Researcher: How does the starting design, a 94-residue minibinder, sit on its target, a dehydrogenase from Micrococcaceae?

Target sequence: MGFFSRLRDQRAISRDLGQGVWRRAHDRFVRSLDRVFQVLEGIEDNDLYNEVVVRANELADLLPQVRQLCIDSQKLTPSEDEHIPQATSQVHRALTKSANDLATTAQVIAMMRMQAKDGEETNLKPVEHRAQIVKDDVSQAAKLLADVK

Starting binder: MDEEDKEIMKIIDALIKVFEKYRNRKARFYYERAKRLRKLFKNGELNDEYRRRFRFFIKMFDFRYKFFPRDFDDVKEEIEKLLKFIRKFEKKNK

Modeller: All the structures are computed, and every verdict on binding comes from scoring them, with nothing measured. The binder's third helix supplies most of the interface. Its Phe56, Met60 and Phe63 surround the target's Phe37, while its Arg64 and the loop residue Phe68 meet the target's Asp34. The second helix lies by the target's Glu41, and the fourth by the target's Phe3 and Phe4. This design is our initial reference, the best so far against which each mutant is compared.

Researcher: Take leucine in place of Arg33 and alanine in place of Arg53. These binder arginines hydrogen-bond to the backbone of the target's Glu41 and Ile43, respectively, and Arg53 also rests on its Tyr49.

Modeller: The mutant scores far below the reference and has no reliable binding position. Neither new side chain can donate a hydrogen bond, which may be the cost, but either swap could be responsible.

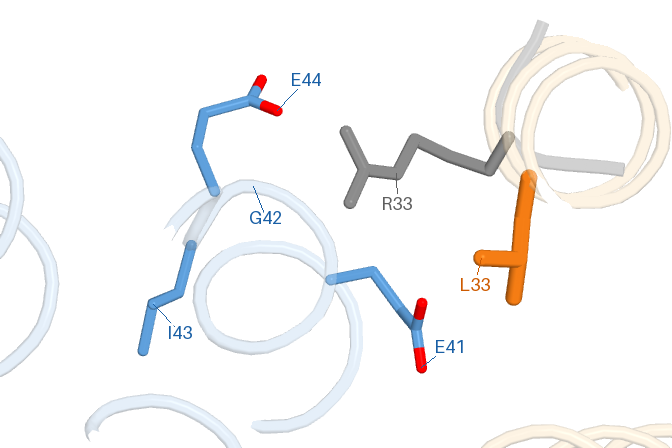
Leucine (orange) in place of Arg33 (gray), laid onto the reference pose beside target residues Glu41 to Glu44 (blue). In every panel, a dashed line is a polar contact in that particular model; the text goes by what most predictions agree on, which may be fewer bonds.

Researcher: What about asparagine in place of Arg64, and isoleucine in place of Phe68? Arg64 forms a salt bridge with the target's Asp34, and Phe68 leans on that same residue.

Modeller: The pair is predicted to destabilize the complex severely, leaving its arrangement uncertain. Asparagine is short and neutral, and isoleucine lacks a flat ring, so both holds on the target's Asp34 probably suffer.

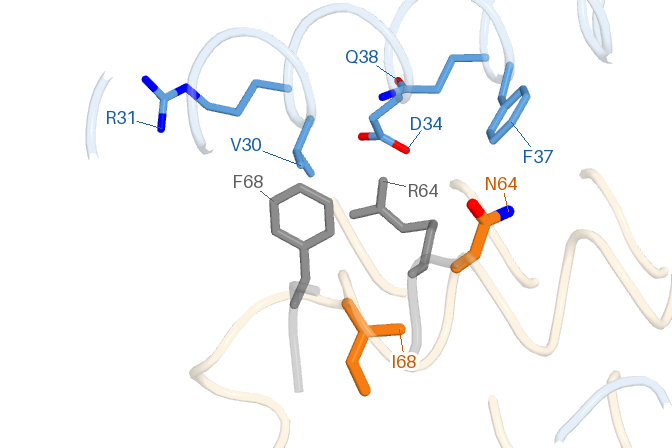
Asparagine in place of Arg64 and isoleucine in place of Phe68, laid onto the reference pose near the target's Val30, Asp34 and Phe37.

Researcher: Suppose we put leucine in place of Glu49, which sits near the target's like-charged Asp47, and tyrosine in place of Phe57, which only grazes the target's Glu41.

Modeller: That scores about level with the reference, so neither swap is kept. Leu49 lies against the target's Asn50, and Tyr57 finds no lasting partner. The binder's Arg53 gains a hydrogen bond to the target's Asn46, while its Lys26 leaves the target's Gln38. Any relief from charge repulsion seems small or offset.

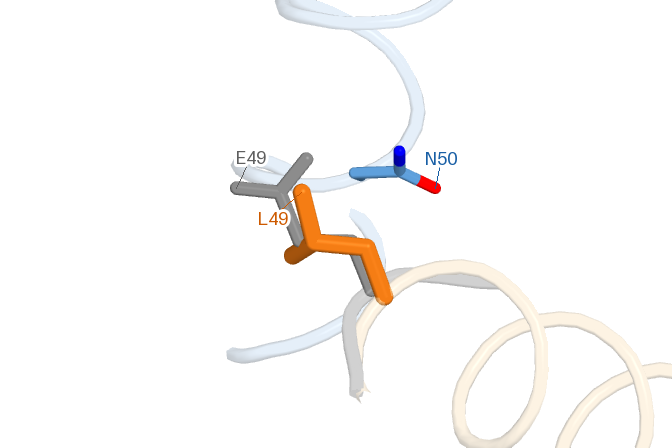
Leucine in place of Glu49 by the target's Asn50, with the old binder laid onto the new pose.

Researcher: And glutamine in place of Arg33, with glutamate in place of Met60? Arg33 bonds to the backbone of the target's Glu41, and Met60 covers the target's Phe37 and Glu41.

Modeller: This is expected to be a far weaker binder, with no dependable pose. An acid facing an aromatic ring and another acid is a plausible culprit, although the lost arginine could contribute.

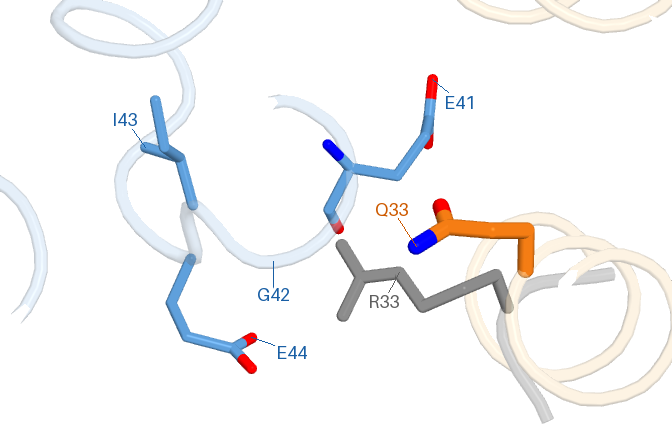
Glutamine in place of Arg33, laid onto the reference pose near the target's Glu41 to Glu44.

Researcher: How about arginine in place of Phe57, at the fringe of the target's Glu41, and aspartate in place of Phe68, against the target's Asp34?

Modeller: It scores far below the reference, and the binder cannot be placed with confidence. Asp68 would trade ring packing for repulsion from the target's Asp34, though Arg57 may share the blame.

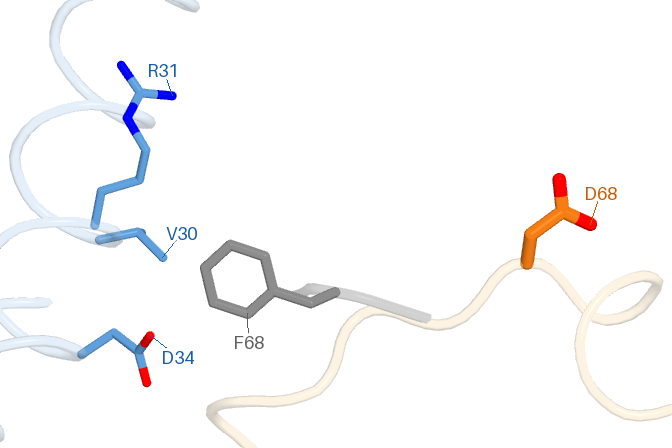
Aspartate in place of Phe68, laid onto the reference pose by the target's Val30, Arg31 and Asp34.

Researcher: Consider isoleucine in place of Phe56 and valine in place of Ile86. Phe56 touches the target's Phe37, Leu40, Val53, Ala56 and Asn57, and Ile86 touches its Phe3 and Phe4.

Modeller: These swaps are predicted to destabilize the complex. The binder shifts, Ile56 retains only the target's Phe37, and Val86 loses steady contact. New hydrogen bonds reach the target's Asn46 and Asn50, but the binder's Lys59 loses its bond to the target's Asn57. Both replacements shed packing without offering a polar group in return, which may explain the decline.

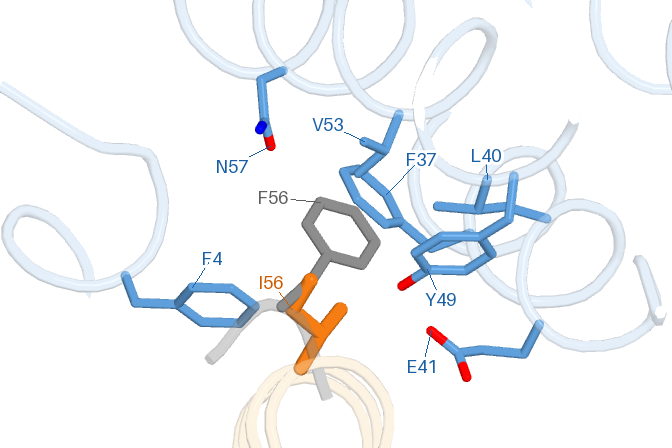
Isoleucine in place of Phe56, with target residues including Phe37, Leu40, Val53 and Asn57.

Researcher: What happens with serine in place of Lys59, which hydrogen-bonds to the target's Asn57, and methionine in place of Phe89, which has no regular target partner?

Modeller: The mutant scores below the reference, and its placement is unclear. Serine may be too short to reach the target's Asn57, or the swap at 89 may disturb the binder's own packing.

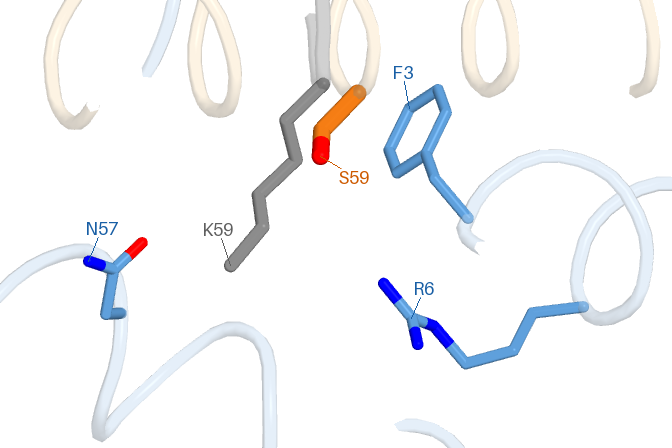
Serine in place of Lys59, with the target's Phe3, Arg6 and Asn57.

Researcher: Then take isoleucine in place of Lys66 and glutamate in place of Phe68. Lys66 touches the target's Gln10 and lies near its like-charged Arg67, while Phe68 rests on its Asp34.

Modeller: A much weaker binder is expected, and no convincing pose emerges. Position 68 again brings an acid toward the target's Asp34, likely outweighing any repulsion relieved at 66, though the effects cannot be separated.

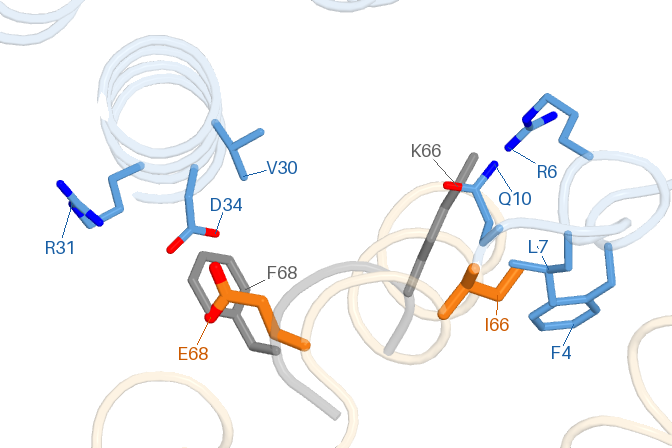
Isoleucine in place of Lys66 and glutamate in place of Phe68, laid onto the reference pose near the target's Gln10, Val30 and Asp34.

Researcher: What of glutamate in place of Tyr50, which brushes the target's Asn46, and proline in place of Arg55, which makes no consistent target contact?

Modeller: Together they score below the reference. Glu50 hydrogen-bonds to the target's Asn46 and Pro55 remains out of contact, but the binder's Lys59 loses its bond to the target's Asn57. Proline lacks the backbone hydrogen a helix needs, so it may distort the main binding helix.

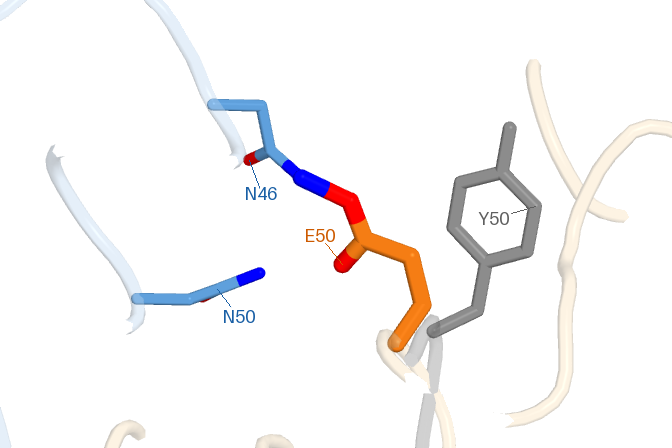
Glutamate in place of Tyr50 near the target's Asn46 and Asn50, with the old binder laid onto the new pose.

Researcher: And leucine in place of Lys59, with tryptophan in place of Lys66? Those lysines meet the target's Asn57 and Gln10, respectively.

Modeller: The combination is predicted to destabilize the complex. The binder moves, setting Leu59 on the target's Phe4 and Trp66 on its Arg11. The target's Arg8 gains a salt bridge with the binder's Asp62 but also nears the binder's Arg87. These contacts apparently fail to replace what the lysines provide.

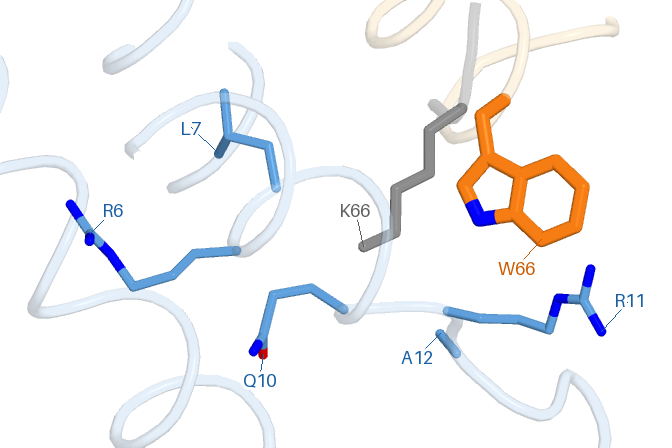
Tryptophan in place of Lys66, with target residues including Gln10 and Arg11.

Researcher: What does histidine in place of Arg33 do alone? The arginine bonds to the backbone of the target's Glu41.

Modeller: It scores above the reference and becomes the new one. His33 both packs against and hydrogen-bonds to the target's Glu41 and Tyr49. The binder's Arg36 now bonds to the backbone of the target's Ile43 and Glu44, and its Leu40 reaches the target's Asn46. A compact polar ring seems to suit this spot, offering a flat face that leucine and glutamine lack.

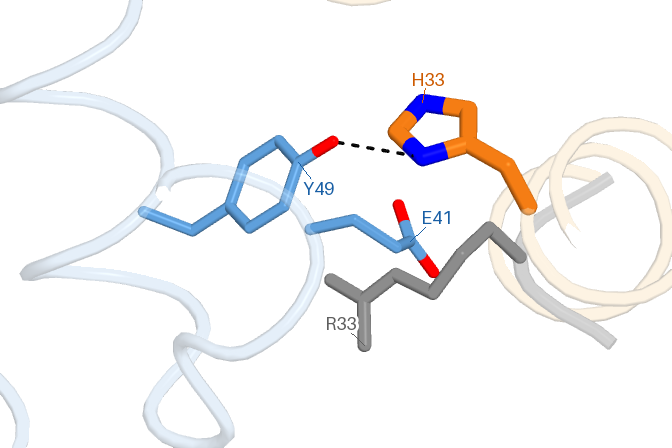
Histidine in place of Arg33 by the target's Glu41 and Tyr49, with the old binder laid onto the new pose.

Researcher: On that reference, take tyrosine in place of Arg36 and leucine in place of Ile58. Besides those backbone bonds, Arg36 bonds to the target's Asn46 and touches its Tyr49. Ile58 touches the target's Phe3.

Modeller: This mutant is expected to be a weaker binder. Tyr36 keeps only the bond to the target's Asn46, which the binder's Leu40 no longer touches, while Leu58 stays on the target's Phe3. The lost backbone bonds may matter in this pose, but the swap at 58 could too.

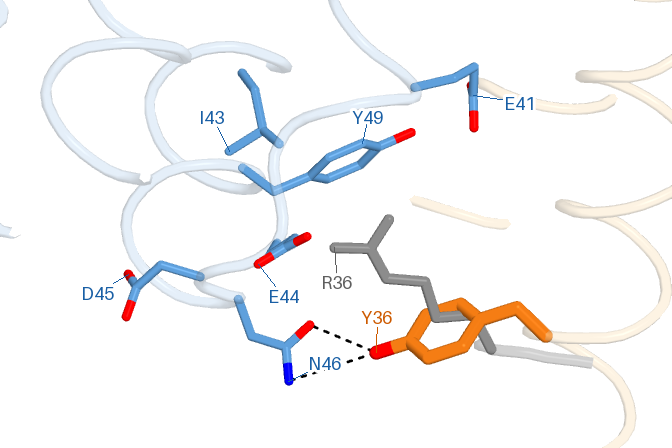
Tyrosine in place of Arg36, with target residues including Ile43, Glu44, Asn46 and Tyr49.

Researcher: How about lysine in place of Arg53 and alanine in place of Arg64? Here Arg53 bonds to the target's Asn46 and Asn50 and rests on its Tyr49, while Arg64 pairs with its Asp34.

Modeller: The result scores far below the reference, with no trustworthy pose. Lysine keeps the charge but lacks arginine's forked hydrogen-bonding tip, and alanine cannot form a salt bridge. Either loss might account for it.

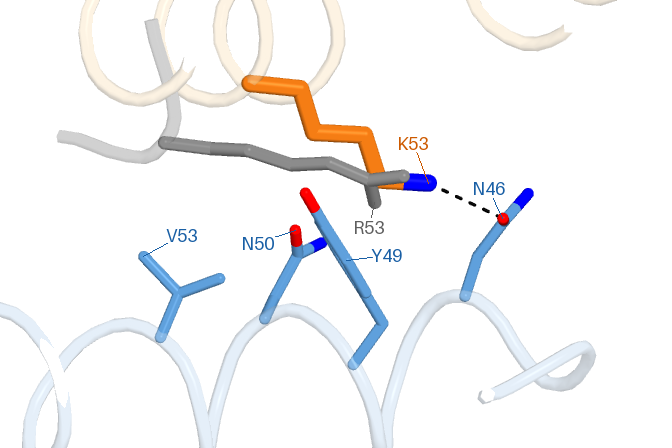
Lysine in place of Arg53, with the target's Asn46, Tyr49, Asn50 and Val53.

Researcher: And simply alanine in place of Phe68, whose ring now covers the target's Val30 and Asp34?

Modeller: That alone is predicted to destabilize the complex greatly, and the binder has no clear resting place. Alanine adds no charge, so the missing ring itself appears to matter, consistent with the isoleucine, aspartate and glutamate mutants.

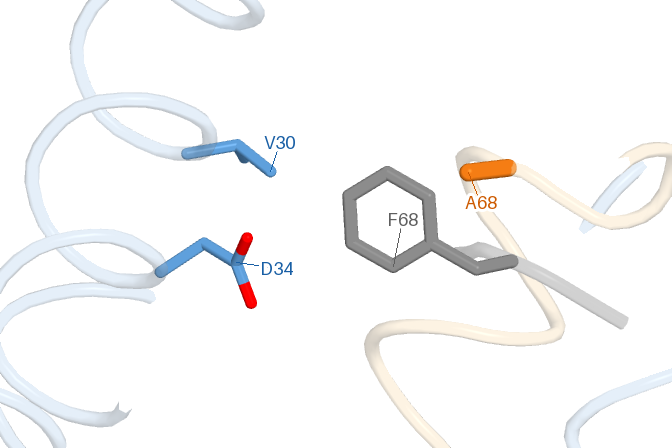
Alanine in place of Phe68, with the target's Val30 and Asp34.

Researcher: Consider glutamine in place of Phe56 and histidine in place of Phe67. Phe56 spans the target's Phe37, Leu40, Val53, Ala56 and Asn57, while Phe67 touches its His26, Val30 and Leu63.

Modeller: A stronger binder is expected, so both swaps enter the reference. In a shifted pose, Gln56 touches the target's Val54 and hydrogen-bonds to its Asn57 through both side chain and backbone. His67 retains the target's Leu63. The binder's Lys26 gains a salt bridge to the target's Glu41, although its His33 and Arg36 lose some bonds. Unlike isoleucine, glutamine may repay lost packing with polar bonding, but His67 could share the credit.

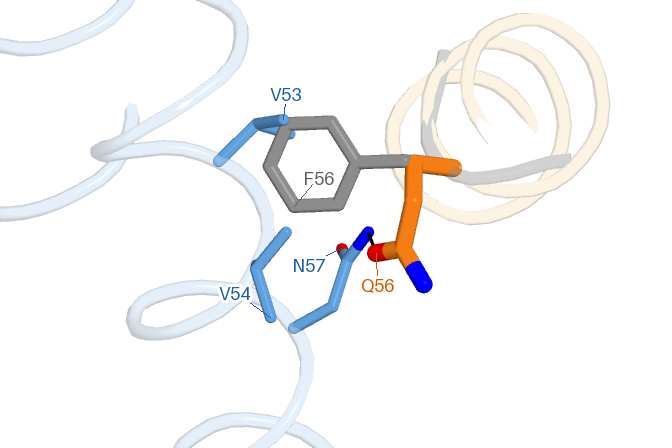
Glutamine in place of Phe56 by the target's Val53, Val54 and Asn57, with the old binder laid onto the new pose.

Researcher: From there, what about glutamine in place of Tyr22 and tyrosine in place of Arg36? Tyr22 has no stable target contact, and Arg36 now touches the target's Asn46 and bonds to the backbone of its Glu44.

Modeller: The mutant scores above the reference and replaces it. The binder shifts again, with Tyr36 lying on the target's Asn46 and bonding to its Asn50, while Gln22 stays clear. The binder's Lys26 loses its salt bridge and its Arg25 nears the target's Arg113, so contacts only partly explain the gain. Tyrosine at 36 appeared in a lower-scoring mutant earlier, suggesting that its value depends on the pose or the accompanying swap.

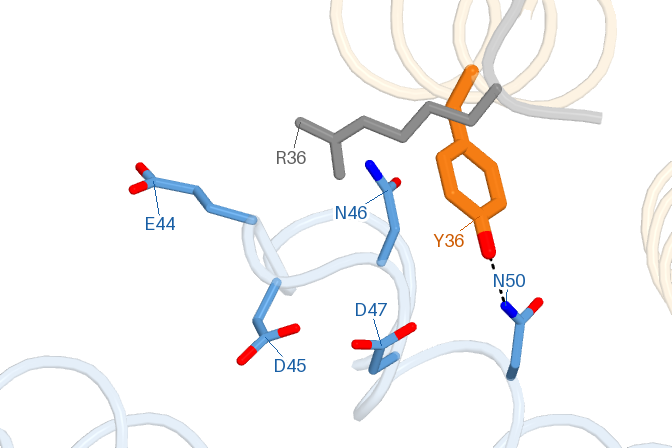
Tyrosine in place of Arg36, with target residues including Glu44, Asn46 and Asn50.

Researcher: Which design comes out best overall?

Modeller: That one, carrying Gln22, His33, Tyr36, Gln56 and His67. It scores far above the start, and its predicted interface is confident.

Final binder: MDEEDKEIMKIIDALIKVFEKQRNRKARFYYEHAKYLRKLFKNGELNDEYRRRFRQFIKMFDFRYKHFPRDFDDVKEEIEKLLKFIRKFEKKNK

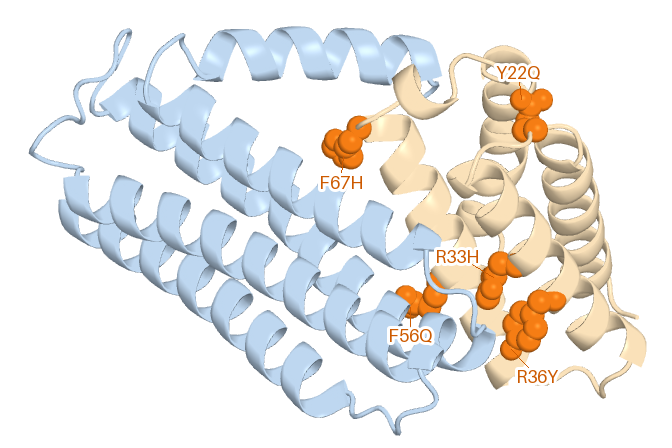
The final complex, with the target pale blue, the binder pale orange and side chains that differ from the start as orange spheres.

Researcher: So what does this target want from a binder?

Modeller: The predictions favor a hydrophobic center, with the binder's Met60 and Phe63 on the target's Phe37, flanked by polar contacts. At the target's Asp34 they favor a positive charge from binder position 64 and an aromatic ring from 68. Toward the target's Asn46, Tyr49 and Asn50, they favor histidine at 33, arginine retained at 53 and, in the final pose, tyrosine at 36. Near the target's Asn57 they favor long polar side chains, Gln56 and Lys59, the latter also pairing with the target's Asp61.

They disfavor losing the ring at 68, placing acids at 60 or 68, shortening 64, and putting proline in the third helix. Only His33 and the need for Phe68 rest on single swaps, so the other preferences are more tentative.